The target is the cell fate regulator YlbF (YheA/YmcA/DUF963 family) from Anaerobranca.

Target sequence: MNIYDKAYELAKSLKELPEYKEYQRLAEIIKKDSNTLEILLDFRKKNYEIQKMQLAGKTVDPKKIEEGKKLYEIIKLNKYANDFLAMEYRLGKIILDLQRILGESIKMEFPVEDITH

Starting nanobody, numbered sequentially rather than by an antibody scheme: QVQLQESGGGLVQAGGSLRLSCAASGTTDSIYTMGWYRQAPGKERELVAGIFRDGSTKYADSVKSRFTISRDNAKNTVYLQMNSLKPEDTAVYYCAALGRRPFSEAYWGQGTQVTVSS

This is the structural model for those sequences.
Amino acid sequence: MNIYDKAYELAKSLKELPEYKEYQRLAEIIKKDSNTLEILLDFRKKNYEIQKMQLAGKTVDPKKIEEGKKLYEIIKLNKYANDFLAMEYRLGKIILDLQRILGESIKMEFPVEDITH
Amino acid sequence: QVQLQESGGGLVQAGGSLRLSCAASGTTDSIYTMGWYRQAPGKERELVAGIFRDGSTKYADSVKSRFTISRDNAKNTVYLQMNSLKPEDTAVYYCAALGRRPFSEAYWGQGTQVTVSS
Repeated sequence: MNIYDKAYELAKSLKELPEYKEYQRLAEIIKKDSNTLEILLDFRKKNYEIQKMQLAGKTVDPKKIEEGKKLYEIIKLNKYANDFLAMEYRLGKIILDLQRILGESIKMEFPVEDITH
Repeated sequence: QVQLQESGGGLVQAGGSLRLSCAASGTTDSIYTMGWYRQAPGKERELVAGIFRDGSTKYADSVKSRFTISRDNAKNTVYLQMNSLKPEDTAVYYCAALGRRPFSEAYWGQGTQVTVSS
């Protein structure tokens, strides 16, 4: 079995995860509830703006971070939004773990950048 | 709960090379990107190079082709190989790590001085 057949098997296993199935189920419920969807999208937008500033090296006002944490606590009171975000976070960790496993398996330390000048 | 320790700075002549290291410790499972930033006197801190969990990289235009970021995932350490250094590269270089948790603060190292003389 070649490397790409194994990658396909992994992808199939990911689709069978309870976390992924629940994520999809909750996504369909939330799409039909416009109030919950709007609040969740606002949460994502606010978090994205903070992440964008941090990635650029800018200092984010601590009050904006605290306001975001308060919004997060309010969203957690909505059972579907809370469960959806929990599944998304767990799936994200699984993906990061897979990336770490692959990164540790092969070392590609040849200095290609020097060659391409 | 992440601590970052930079090393490898110093004084070097123009045209020379330095290699910076940044070791991350603590609860590093939630980090999705690490990178190098620099701040020259009187200037705003700017991105130099970043690396993500999937191995993708981003560079400032001013350092592209001269600097290379790399990572040792087993050690939670990122490196910045700086070649063909110029006096305008003189700055305090900071390591940073960004986490996946919503509305989390960025983690910063204390910085390491790089001085490039003519």

Nothing here is measured in a laboratory: the structures are computed, and each effect is judged from the predicted interface.

## Mutant 1: Phe103Met

The predicted binding outlook for Phe103Met, in CDR3, is negative. The binder's phenylalanine lies against target Phe43, Lys46, Asn47, Ile50 and Gly68, and its backbone hydrogen-bonds to Asn47. Methionine keeps all of this except Ile50, but binder Tyr37 also loses target Ala56, and binder Phe52 loses target Leu55. A flexible chain probably fills this helical surface less well than a broad ring. The starting design remains the reference, against which the next swap is judged.

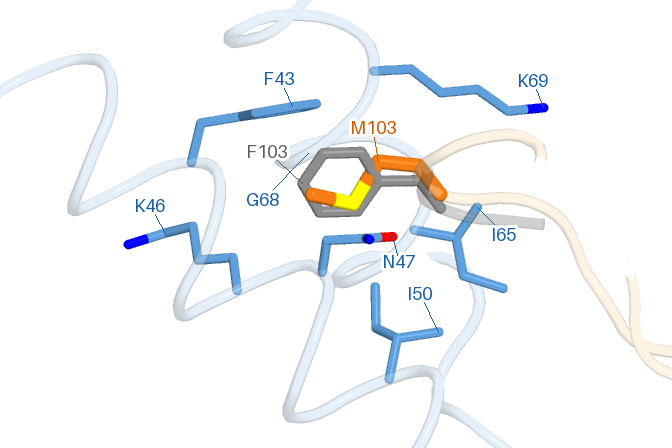
Phe103Met near target Phe43, Asn47 and Ile50, with the old side chain in gray, the new one in orange and target residues in blue. Only one of the repeated predictions is pictured each time, with dashes for its possible hydrogen bonds; the text goes by what most predictions agree on, which may be fewer bonds.

## Mutant 2: Pro102Tyr

Pro102Tyr, in CDR3, registers a rise in predicted affinity. Proline touches target Phe43 and Tyr72; tyrosine retains both, reaches Leu85 and hydrogen-bonds to Glu88. A ring tipped with a hydroxyl seems to suit this hydrophobic patch with its acidic edge, even though binder Phe52 loses target Leu55. This mutant becomes the reference.

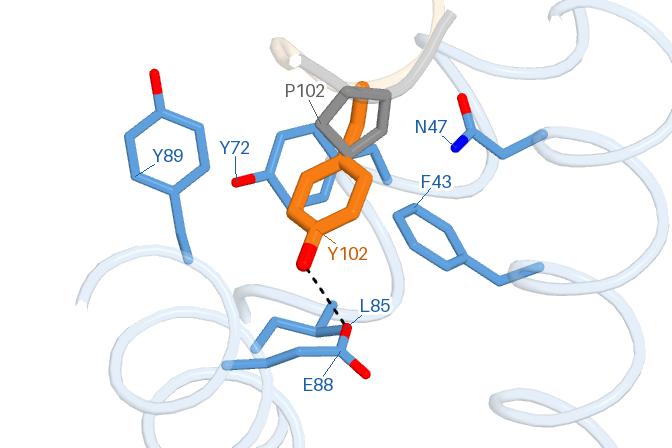
Pro102Tyr among target Phe43, Tyr72, Leu85 and Glu88.

## Mutant 3: Tyr32Leu

The swap Tyr32Leu is made in CDR1, and the computed outcome for binding is a decline. Both side chains rest against target Leu96, so the contacts do not explain the difference. Tyrosine is retained.

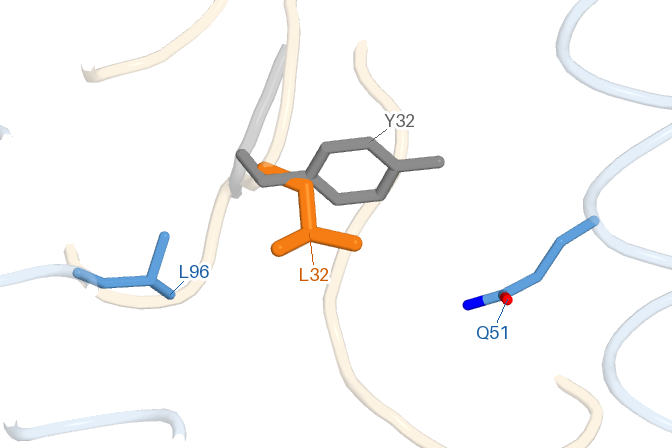
Tyr32Leu beside target Gln51 and Leu96.

## Mutant 4: Asp54Thr

If Asp54Thr is engineered into CDR2, the target is expected to find the binder a looser partner. Threonine touches target Gln99 just as aspartate does, but the neighbouring binder Arg53 loses target Leu96. The negative charge of aspartate may help to position that arginine. The reference keeps Asp54.

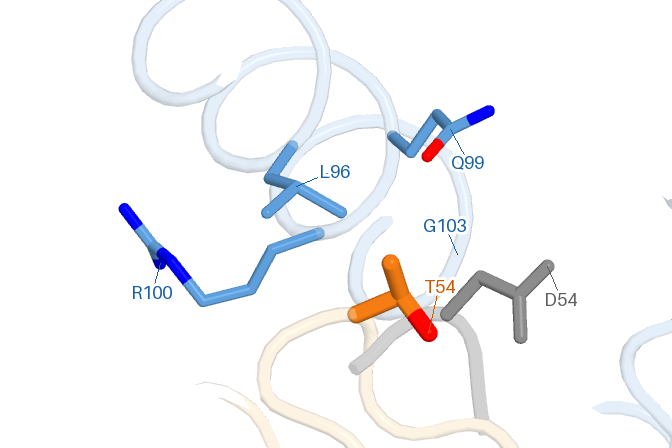
Asp54Thr with target Leu96, Gln99 and Arg100.

## Mutant 5: Tyr102Ser

For Tyr102Ser, in CDR3, the predicted binding outlook is strongly negative. No reliable arrangement of the complex emerges, so the new contacts are unknown. Serine keeps a hydroxyl, but it is presumably too short to reach target Glu88 or to cover Phe43, Tyr72 and Leu85 as tyrosine does. The swap is dropped.

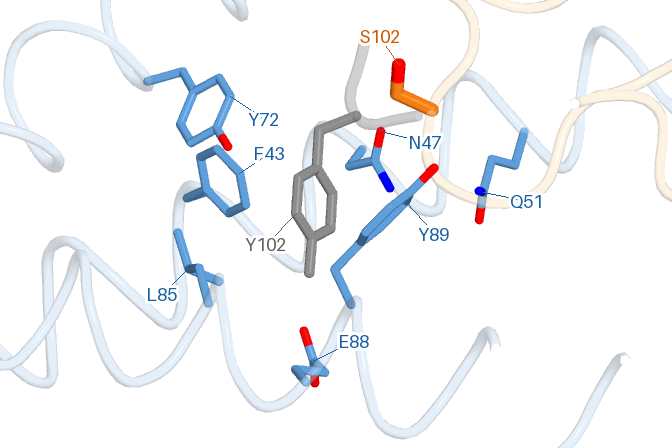
Tyr102Ser laid onto the reference pose, near target Phe43, Tyr72, Leu85 and Glu88.

## Mutant 6: Ser104Gly

Ser104Gly, in CDR3, registers a steep fall in predicted affinity. Serine hydrogen-bonds to target Gln54 through its backbone, which glycine could in principle also do, yet the mutant cannot be placed on the target with confidence. One possibility is that the added flexibility of glycine unsettles the loop. Serine stays.

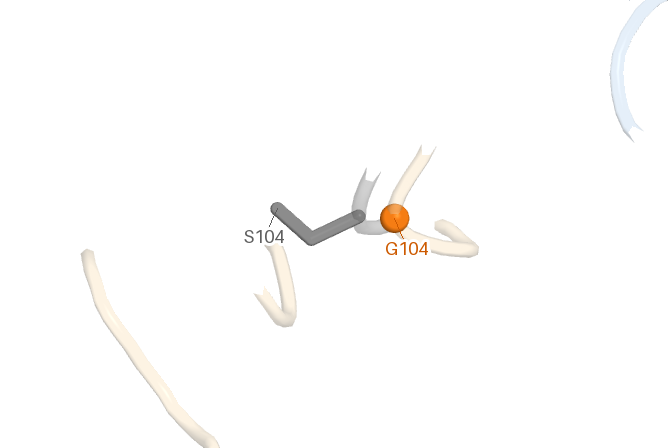
Ser104Gly, with no target residue close enough to be drawn.

## Mutant 7: Ala106Trp

The binder receives Ala106Trp in CDR3, and the modelled outcome is a large decline in binding. Alanine sits against target Gln54, whereas tryptophan only grazes it and the binder shifts. Binder Tyr32 and Phe52 now touch target Leu55, and binder Arg53 forms a salt bridge with target Asp97. However, framework Tyr37 loses its hydrogen bond to the target Leu55 backbone and its packing against Leu55 and Ala56. The indole appears too bulky for this close approach, and the swap is discarded despite the new contacts.

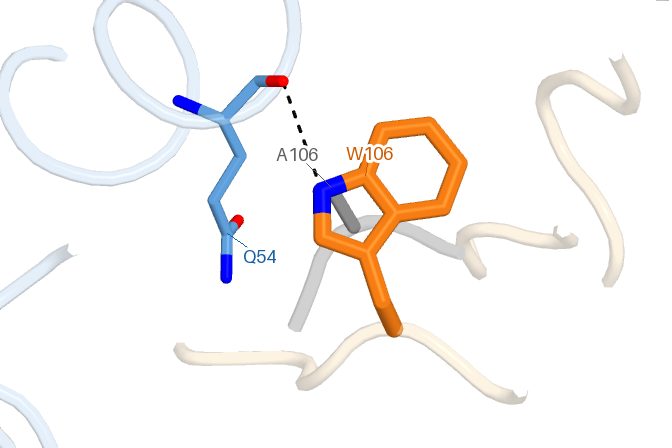
Ala106Trp beside target Gln54.

## Mutant 8: Ser104Arg

With Ser104Arg built into CDR3, the binder is predicted to be a far looser partner. Its position on the target becomes uncertain, and with it the backbone hydrogen bond to target Gln54. A long, charged side chain may be incompatible with the loop shape that serine supports. The reference is unchanged.

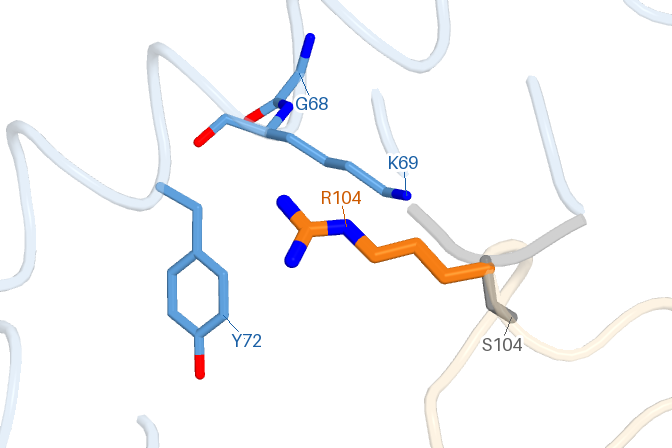
Ser104Arg laid onto the reference pose, near target Gly68, Lys69 and Tyr72.

## Mutant 9: Ala106His

The computed binding outlook for Ala106His, in CDR3, is strongly negative. Alanine's contact with target Gln54 gives way to a complex too uncertain to interpret. Histidine is smaller and more polar than tryptophan, yet both fare badly, which suggests that there is little room for a ring here. Alanine is kept.

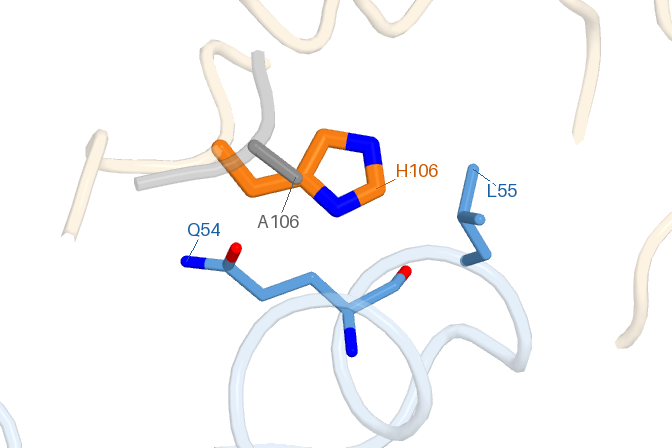
Ala106His next to target Gln54 and Leu55.

## Mutant 10: Phe103Ile

Predicted affinity is sharply down for Phe103Ile, in CDR3. No dependable binding geometry is found to compare with phenylalanine's fit against target Phe43, Ile50 and their neighbours. Isoleucine is hydrophobic but shorter and branched near the backbone, so this site probably demands a particular shape as well as a nonpolar surface. The swap is not carried forward.

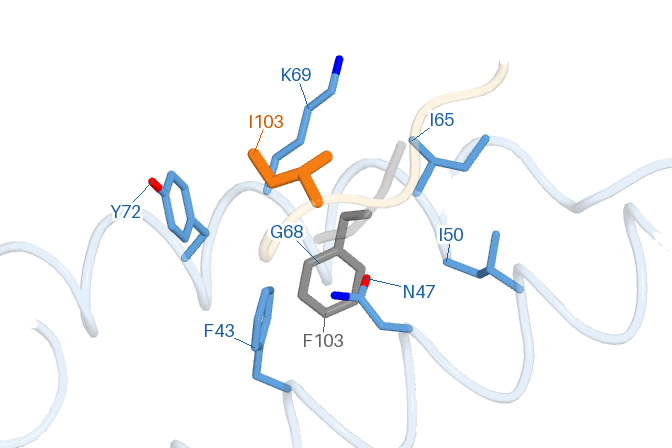
Phe103Ile near target Phe43, Asn47, Ile50 and Gly68.

## Mutant 11: Ser104Tyr

Ser104Tyr is introduced into CDR3, and the predicted result is a large decline in binding. Once more, the backbone bond to target Gln54 cannot be assessed because the binder has no reliable placement. Since glycine, arginine and tyrosine all fare poorly, bulk alone is not the explanation; the loop may need a residue that is small but less flexible than glycine. Ser104 remains.

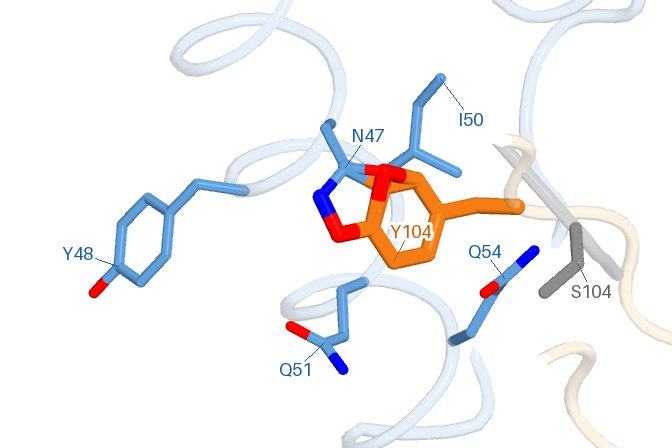
Ser104Tyr with target Asn47, Ile50, Gln51 and Gln54.

## Mutant 12: Phe103Val

If CDR3 carries Phe103Val, the target is expected to hold the binder more loosely. The binder adopts a different pose, in which valine still touches target Phe43 and Lys46 but exchanges Asn47, Ile50 and Gly68 for Ile39 and Leu71. Its backbone hydrogen bond moves from target Asn47 to Asp42. Together with the methionine and isoleucine mutants, this suggests that the aromatic ring helps to seat the loop. Phenylalanine is retained.

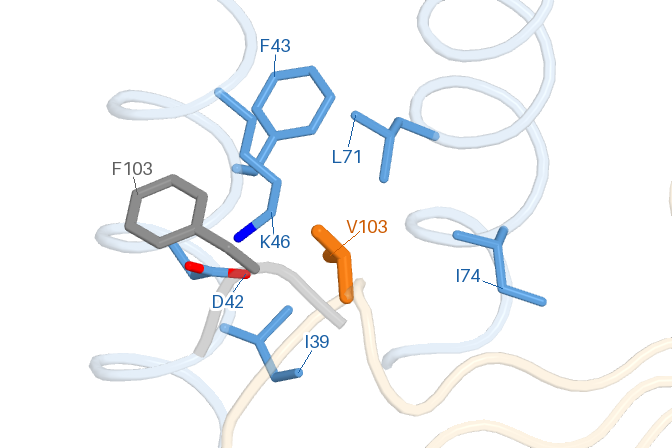
Phe103Val with the old binder laid onto the new pose, near target Ile39, Asp42, Phe43 and Leu71.

## Mutant 13: Arg100Lys

Arg100Lys, in the binder's CDR3, has a strongly negative outlook for predicted binding. Arginine lies along target Tyr89, Gly92 and Lys93 and hydrogen-bonds to the Tyr89 backbone. Lysine keeps only the packing against Tyr89, and binder Asn73 loses a hydrogen bond to target Glu104. Because the charge is conserved, the reach and flat, hydrogen-bonding guanidinium group of arginine are probably what matter. The reference keeps arginine.

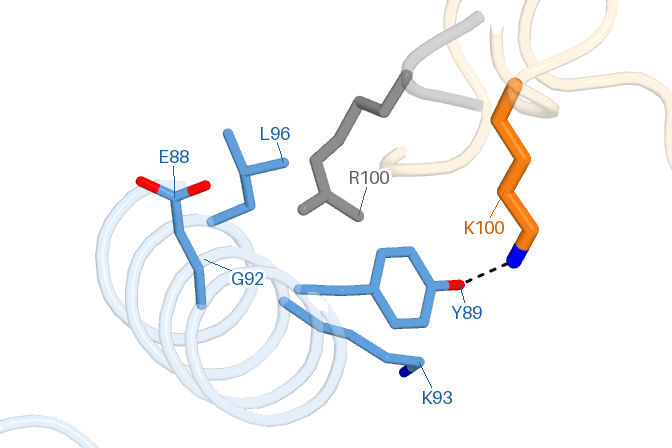
Binder Arg100Lys alongside target Tyr89, Gly92 and Lys93.

## Mutant 14: Arg53Val

Predicted affinity is up for Arg53Val, in CDR2. Valine preserves the contact with target Leu96 and adds one with target Arg100. In the starting design, binder Arg53 lies close to that same positively charged residue, so the swap plausibly removes a repulsion while supplying a compact nonpolar surface. This mutant, which also carries Pro102Tyr, becomes the reference.

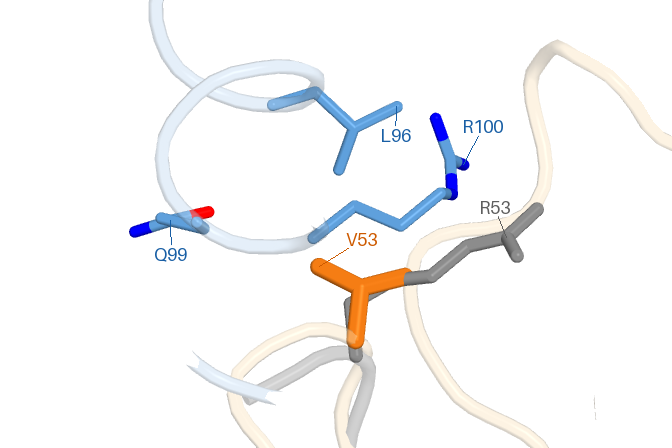
Arg53Val facing target Leu96, Gln99 and Arg100.

## Mutant 15: Tyr102His

The swap Tyr102His is made in CDR3, and the computed outcome is a large decline in binding. Histidine keeps target Phe43 and picks up Asn47, but loses Tyr72, Leu85 and the hydrogen bond to Glu88. The pose shifts, and binder Asn73 parts from target Glu104. An aromatic ring alone thus seems insufficient: like proline and serine, histidine lacks tyrosine's reach. Tyr102 stays.

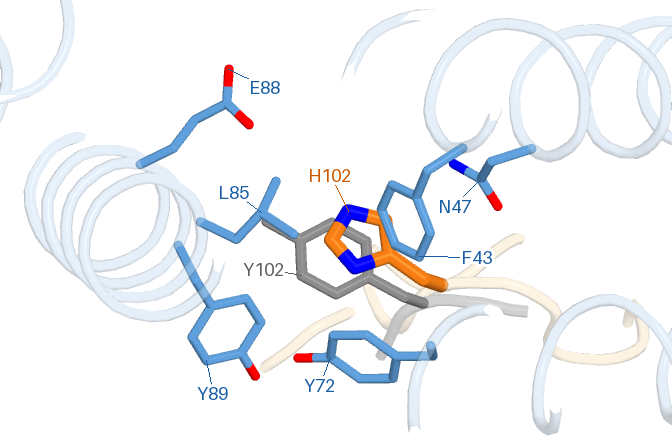
Tyr102His among target Phe43, Asn47, Tyr72 and Glu88.

## Mutant 16: Leu98Met

If Leu98Met is engineered into CDR3, the target is predicted to find the binder an essentially unchanged partner. Both residues lie against target Gln54 and Leu55, so these similarly sized nonpolar chains appear interchangeable. Binder Ala106 gains a backbone hydrogen bond to target Gln54 without evident benefit. The reference keeps leucine.

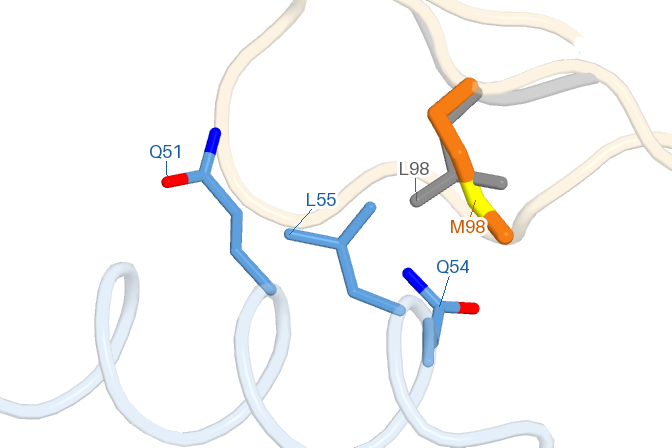
Leu98Met beside target Gln51, Gln54 and Leu55.

## Mutant 17: Val53Trp

The modelled binding outlook for Val53Trp, in CDR2, is negative. Tryptophan keeps target Leu96 and adds Ile95 and Gln99, but gives up target Arg100. Binder Asp54 loses target Gln99, while binder Phe52 regains target Leu55. The large ring may displace its neighbour and fit this helix less neatly than valine, which is retained.

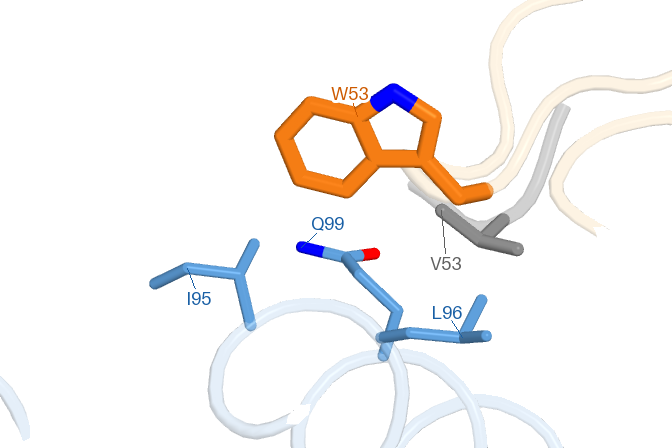
Val53Trp with the old binder laid onto the new pose, near target Ile95, Leu96 and Gln99.

## Mutant 18: Glu105Leu

Glu105Leu, in CDR3, registers a rise in predicted affinity. Both side chains touch target Ile65, but leucine is probably a better match for that nonpolar residue than a carboxylate that prefers water. In CDR1, the Ile31 backbone gains a hydrogen bond to target Arg100, and binder Tyr32 now rests against target Gln51 and hydrogen-bonds to it. Framework Trp108 loses target Gly57. The benefit may therefore be partly indirect. The swap is carried forward.

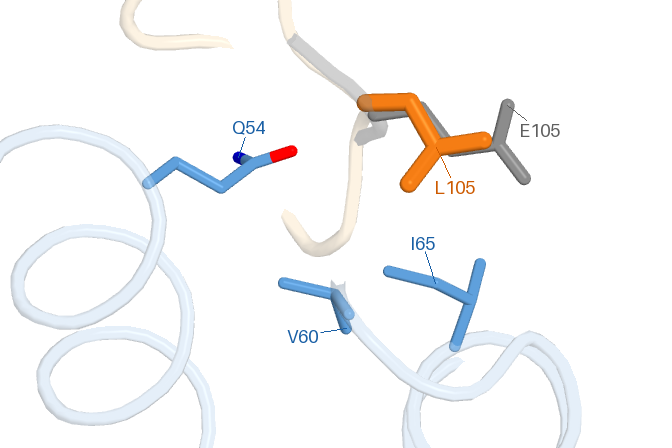
Glu105Leu near target Gln54, Val60 and Ile65.

## The resulting design

The best design overall combines Pro102Tyr, Arg53Val and Glu105Leu. It is predicted to bind far better than the starting nanobody, and its interface is modelled with confidence.

Final sequence: QVQLQESGGGLVQAGGSLRLSCAASGTTDSIYTMGWYRQAPGKERELVAGIFVDGSTKYADSVKSRFTISRDNAKNTVYLQMNSLKPEDTAVYYCAALGRRYFSLAYWGQGTQVTVSS

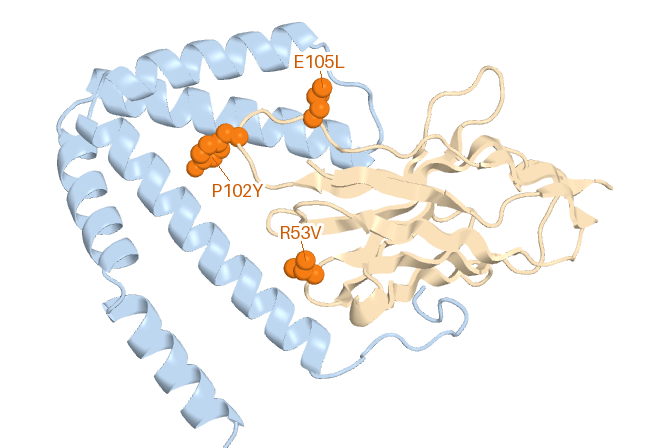
The whole final complex, with the target in pale blue, the binder in pale orange and the side chains that differ from the start as orange spheres.

The predictions favour an interface carried chiefly by CDR3. Binder position 102 does best with tyrosine, which spans target Phe43, Tyr72 and Leu85 and bonds to Glu88. Position 103 prefers phenylalanine against target Phe43 and Ile50, and position 100 prefers arginine, bonded to the backbone of target Tyr89. The small binder residues Ser104 and Ala106 appear to let the loop backbone approach target Gln54, while position 98 accepts leucine or methionine. Framework Tyr37 and Arg45 bond to the target backbone at Leu55 and Gly57, although neither is tested by a swap.

Around this core, the predictions favour aliphatic side chains over the original charged ones at two binder positions: valine at 53, facing target Leu96 and Arg100, and leucine at 105, facing target Ile65. They also favour keeping binder Tyr32 and Asp54. They weigh against shorter residues at 102, non-aromatic replacements at 103, lysine at 100, glycine or large side chains at 104, and bulky rings at 53 or 106.